Student: What is the starting design, and how does it sit?

Tutor: It is a nanobody against a YCII-related domain-containing protein from Actinomycetes. Every structure and outcome here is a computed prediction, untested by experiment.

Student: These are the sequences, numbered sequentially rather than by an antibody scheme.

Target: MATFAVTYTYSDATTAGRDEHRPRHVEFLKSVFEEGLLVKSGPFGPEEAPGALLIIKGENKVEVETLMNRDPFHQNNLIDQREIRQWNIFFGADQN

Starting nanobody: EVQLVESGGGLVQAGGSLRLSCVASGIIDDLIIMAWYRQPPGNERDWVATIRGGKTTYADSVKGRFTVSRDNAKNTLYLQMNSLEPEDTATYYCWDDRRAIWGQGTLVTVSS

Tutor: The nanobody lies against a helical stretch of the target. Its framework Trp47 covers target Ala16, Asp19 and Glu20, while its Tyr37 hydrogen-bonds to the Asp19 backbone and joins Trp102 against target Pro23. In CDR2, Thr50 and Thr57 meet target Asp19, and Arg52 lies near target Arg22. Binder Ile33 and Asp97 also touch that arginine.

Student: What does W95I do?

Tutor: Predicted affinity falls sharply. In CDR3, Trp95 rests on target Pro23 and Val26; with isoleucine, no reliable pose emerges. The smaller side chain probably cannot cover that nonpolar patch.

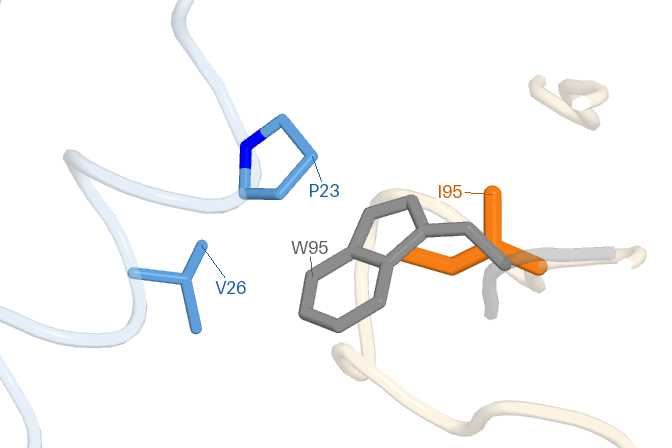
W95I beside target Pro23 and Val26, with the old side chain gray, the new orange and target residues blue. The close-ups each come from a single predicted structure, whose polar contacts are dashed; a bond that most other predictions lack is treated as absent in the text.

Student: And R52S?

Tutor: It underperforms badly in silico, with no dependable pose. Serine removes the like charge beside target Arg22, but that relief apparently is not enough.

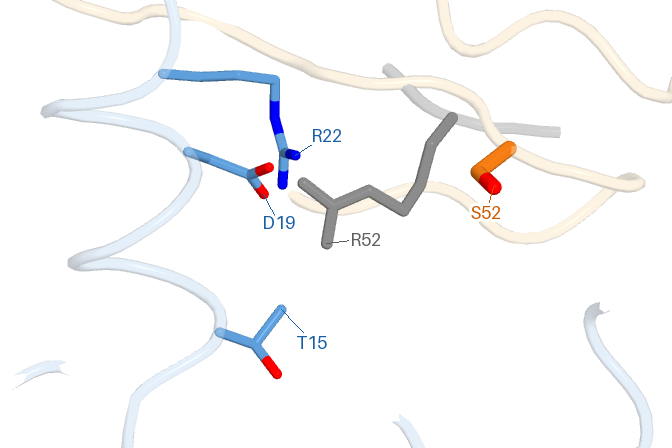
R52S with target Thr15, Asp19 and Arg22.

Student: What about I33M+T50I+R52N+D97E?

Tutor: Predicted affinity decreases steeply, and the placement becomes uncertain. All these positions border target Asp19 or Arg22, so no single swap can be blamed.

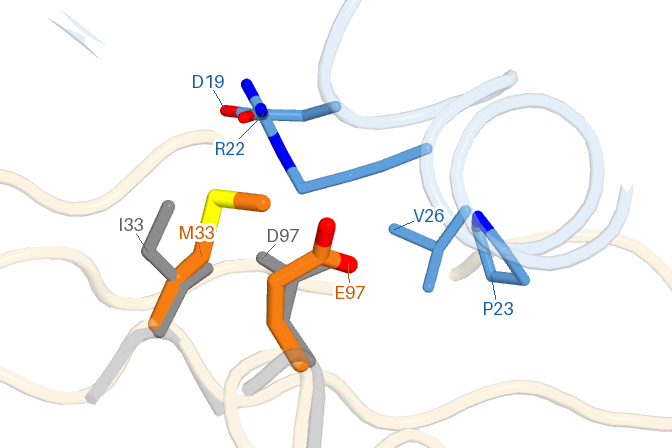
D97E and I33M on the earlier pose, with target Asp19, Arg22, Pro23 and Val26.

Student: T50H on its own?

Tutor: Predicted affinity falls a long way. Binder Thr50 fits against target Asp19, whereas histidine yields no trustworthy pose. Its ring may be too bulky there.

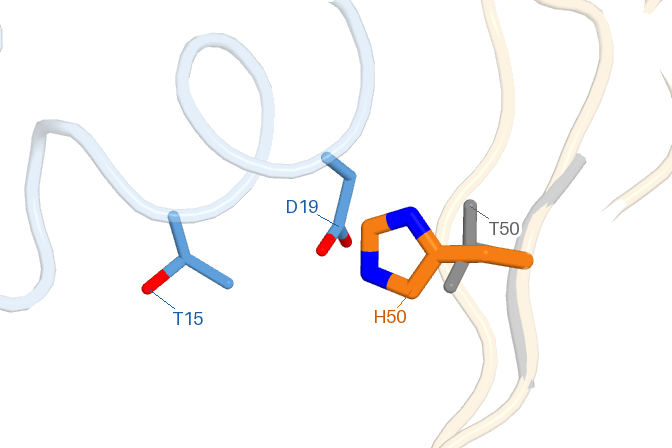
T50H on the earlier pose, with target Thr15 and Asp19.

Student: How does D29S+R52Y+T57K+R98K fare?

Tutor: Predicted affinity rises greatly, making this the incumbent, the best design so far. Binder Tyr52 sheds the like charge near target Arg22 and reaches a target loop, hydrogen-bonding to the Phe44 backbone and lying against Gly45 and Pro46. Aromatic rings suit such exposed backbone and proline surfaces.

Binder Lys57 rests on target Thr15, giving up threonine's hydrogen bond to Asp19, while binder Thr50 gains one to that aspartate. Binder Ile33 moves from target Arg22 to Pro43. Positions 29 and 98 make no lasting contact before or after. The swaps arrive together, so the credit cannot be divided from this variant.

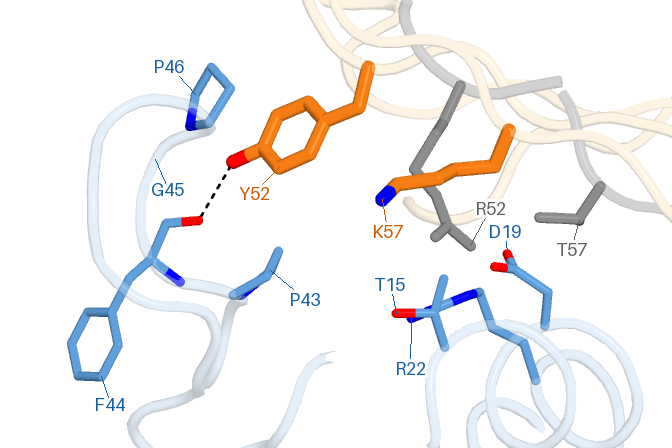
R52Y and T57K with target Thr15, Asp19, Arg22 and Pro43 through Pro46.

Student: From that incumbent, T50L+Y52R+D97L+A100S?

Tutor: The variant underperforms heavily in silico and has no reliable pose. It removes the side chains bonding to target Asp19 and Phe44, and alters those touching Arg22 and Val26. Any of these could matter.

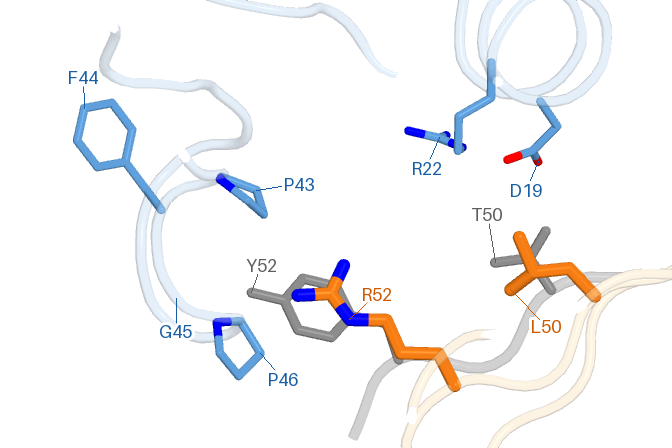
Y52R and T50L with target Asp19, Arg22 and Pro43 through Pro46.

Student: What happens with A100R?

Tutor: A large decrease in predicted affinity. CDR3's Ala100 sits against target Val26, and arginine leaves the pose unresolved. A long, charged side chain plausibly fits poorly against that valine.

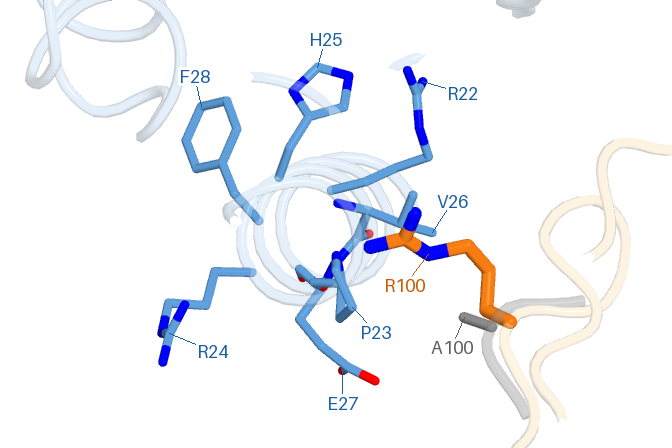
A100R on the earlier pose, with target Arg22 through Phe28.

Student: And L31N+Y52R+K57T+K98R?

Tutor: Predicted affinity falls, and the pose shifts. Binder Arg52 forms a salt bridge with target Asp19, but lies near Arg22 again and loses tyrosine's loop contacts. Binder Thr57 regains its hydrogen bond to Asp19 as Thr50 loses its own, and Ile33 returns from target Pro43 to Arg22. Positions 31 and 98 still lack steady contacts. The salt bridge seems not to repay the losses.

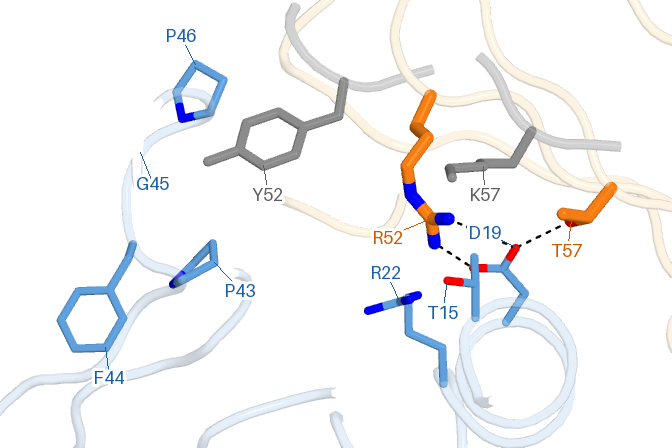
Y52R and K57T with target Thr15, Asp19, Arg22 and Pro43 through Pro46.

Student: What about Y52M alone?

Tutor: Predicted affinity decreases markedly, with no convincing pose. Methionine has neither the ring nor the hydroxyl that tyrosine offers the target loop.

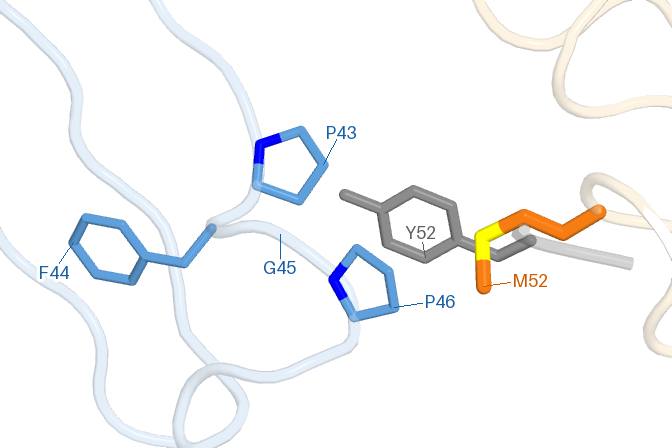
Y52M with target Pro43 through Pro46.

Student: Y52Q?

Tutor: It falls far short, underperforming the incumbent in silico. Glutamine only grazes target Pro43, which binder Ile33 no longer contacts, and tyrosine's hold on the loop is gone. Being able to hydrogen-bond seems insufficient.

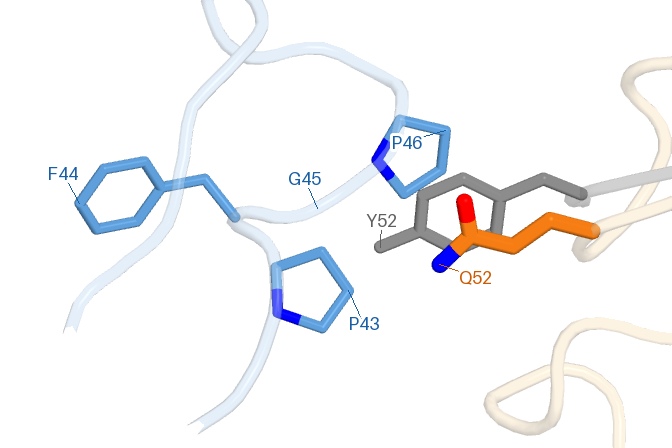
Y52Q with target Pro43 through Pro46.

Student: How about Y52L?

Tutor: Here too predicted affinity falls steeply, and no settled pose appears. Leucine is hydrophobic, but probably lacks the reach and flat face to cover target Gly45 and Pro46.

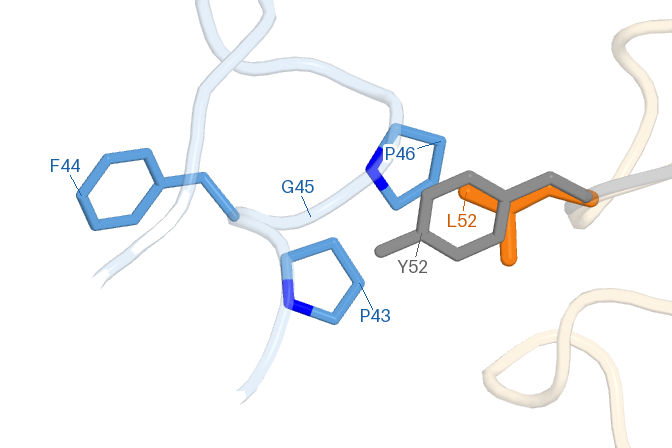
Y52L on the earlier pose, with target Pro43 through Pro46.

Student: What does I33Y+K55M+W95R+A100Y give?

Tutor: Much decreased predicted affinity and an uncertain pose. The original residues touch target Pro43, Pro23, Val26 and, lightly, Pro46. Losing binder Trp95 is a suspect, given W95I, but this variant does not isolate it.

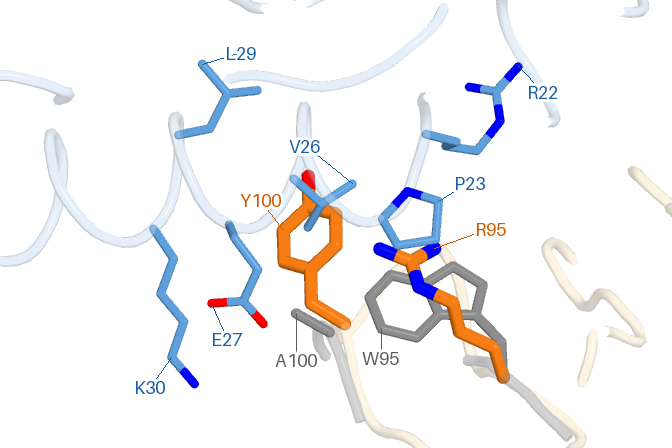
W95R and A100Y on the earlier pose, with target Arg22, Pro23, Val26 and Glu27.

Student: And Y52I?

Tutor: Isoleucine underperforms by a wide margin in silico. It keeps no steady target contact, which suggests that a short, branched side chain cannot reach the loop as tyrosine does.

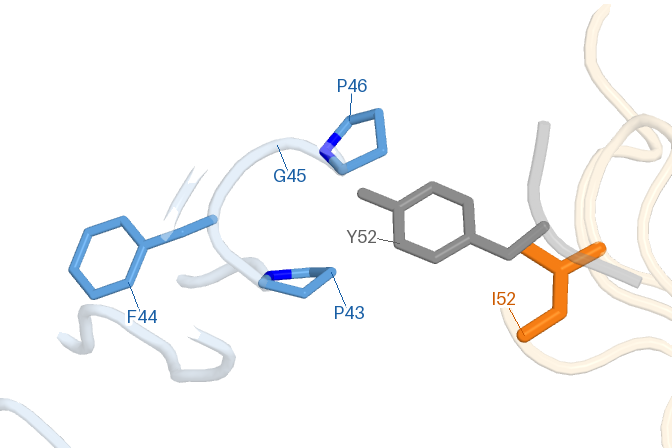
Y52I with target Pro43 through Pro46.

Student: What about I33T+Y52W+K57V+D97E?

Tutor: Predicted affinity falls sharply, leaving no dependable pose. Position 52 stays aromatic, but the residues touching target Pro43, Thr15 and Arg22 change too, so tryptophan cannot be judged separately.

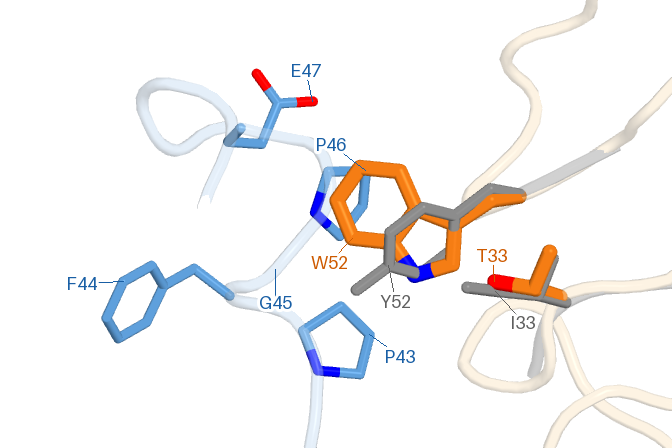
Y52W and I33T on the earlier pose, with target Pro43 through Glu47.

Student: K57L by itself?

Tutor: The decrease in predicted affinity is large. Binder Lys57 leans on target Thr15, while leucine gives no reliable placement. This spot near target Asp19 may prefer a polar group, which both lysine and the earlier threonine supply.

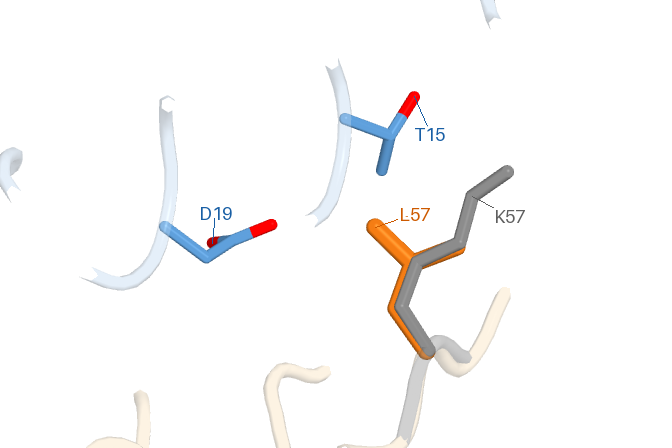
K57L on the earlier pose, with target Thr15 and Asp19.

Student: What does D30N do?

Tutor: Predicted affinity increases greatly, and this becomes the incumbent. In CDR1, Asp30 has no steady contact, and Asn30 merely brushes target Pro46. However, binder Leu31 now rests on Pro46, and Ile33 adds target Arg22. Removing a negative charge may let CDR1 settle against an acidic target, though the light direct contact hardly explains so large a gain.

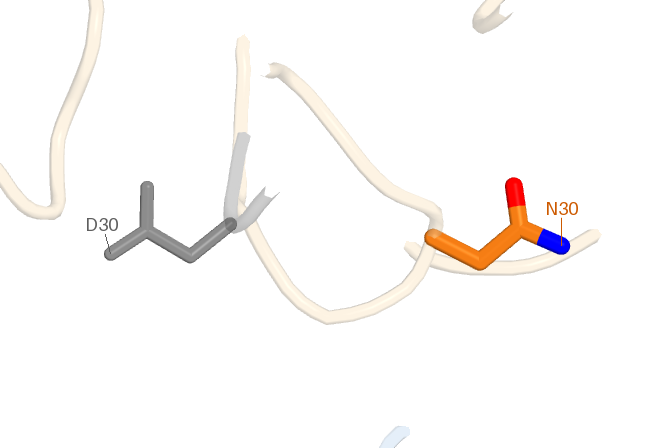
D30N with the old binder laid onto the new pose, and no target residue near enough to draw.

Student: With Asn30 kept, what about D97A?

Tutor: It outperforms the incumbent in silico and replaces it. CDR3's Asp97 lies against target Arg22; alanine only skims Arg22 and Val26, while binder Trp95 gains contact with Arg22. The smaller residue may let the tryptophan meet the arginine, outweighing any lost charge attraction.

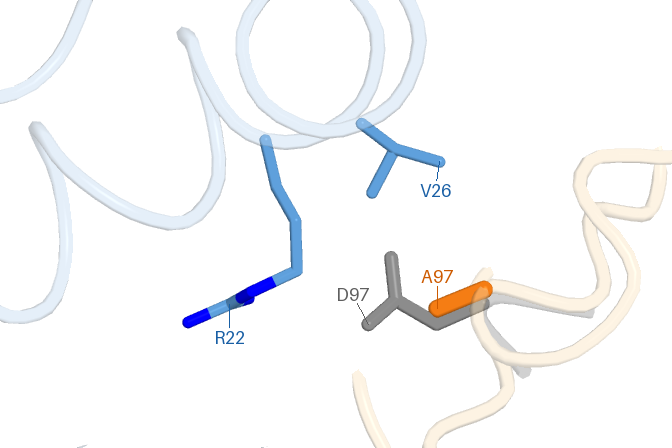
D97A with target Arg22 and Val26.

Student: Which design is best overall?

Tutor: That one, carrying D29S+D30N+R52Y+T57K+D97A+R98K. Its predicted affinity is far above the start's, and its interface is modelled with confidence.

Final nanobody: EVQLVESGGGLVQAGGSLRLSCVASGIISNLIIMAWYRQPPGNERDWVATIYGGKTKYADSVKGRFTVSRDNAKNTLYLQMNSLEPEDTATYYCWDAKRAIWGQGTLVTVSS

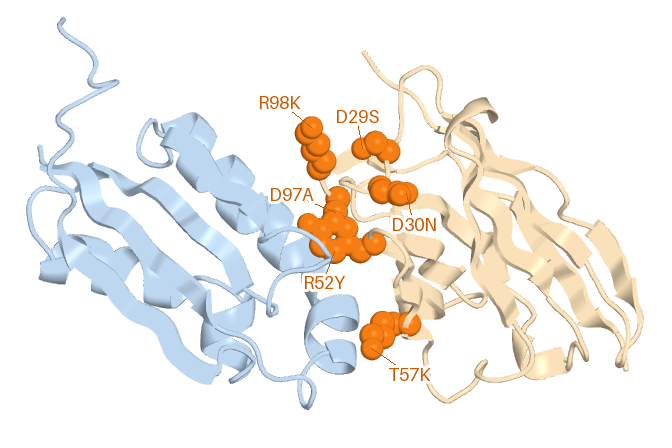
The final complex, with the target pale blue, the binder pale orange and side chains that differ from the start as orange spheres.

Student: So what does this target want from a binder?

Tutor: The predictions favor covering both the helical face and the nearby loop. On the helical face, binder Trp95 spans target Arg22, Pro23 and Val26, alongside Tyr37, Trp47 and Trp102, which are never varied here. Around target Asp19 and Thr15, they favor a small, hydrogen-bonding Thr50 and a polar Lys57.

At the loop, they favor binder Tyr52, bonding to the target's Phe44 backbone and covering Gly45 and Pro46. Binder Ile33 bridges target Arg22 and Pro43, while Leu31 and Lys55 meet Pro46, the lysine through a backbone hydrogen bond. Neutral Asn30 and small Ala97 are preferred to aspartates.

The predictions argue against replacing binder Tyr52 with an aliphatic or amide side chain, trading Trp95 for isoleucine, or placing histidine at 50, leucine at 57 or arginine at 100.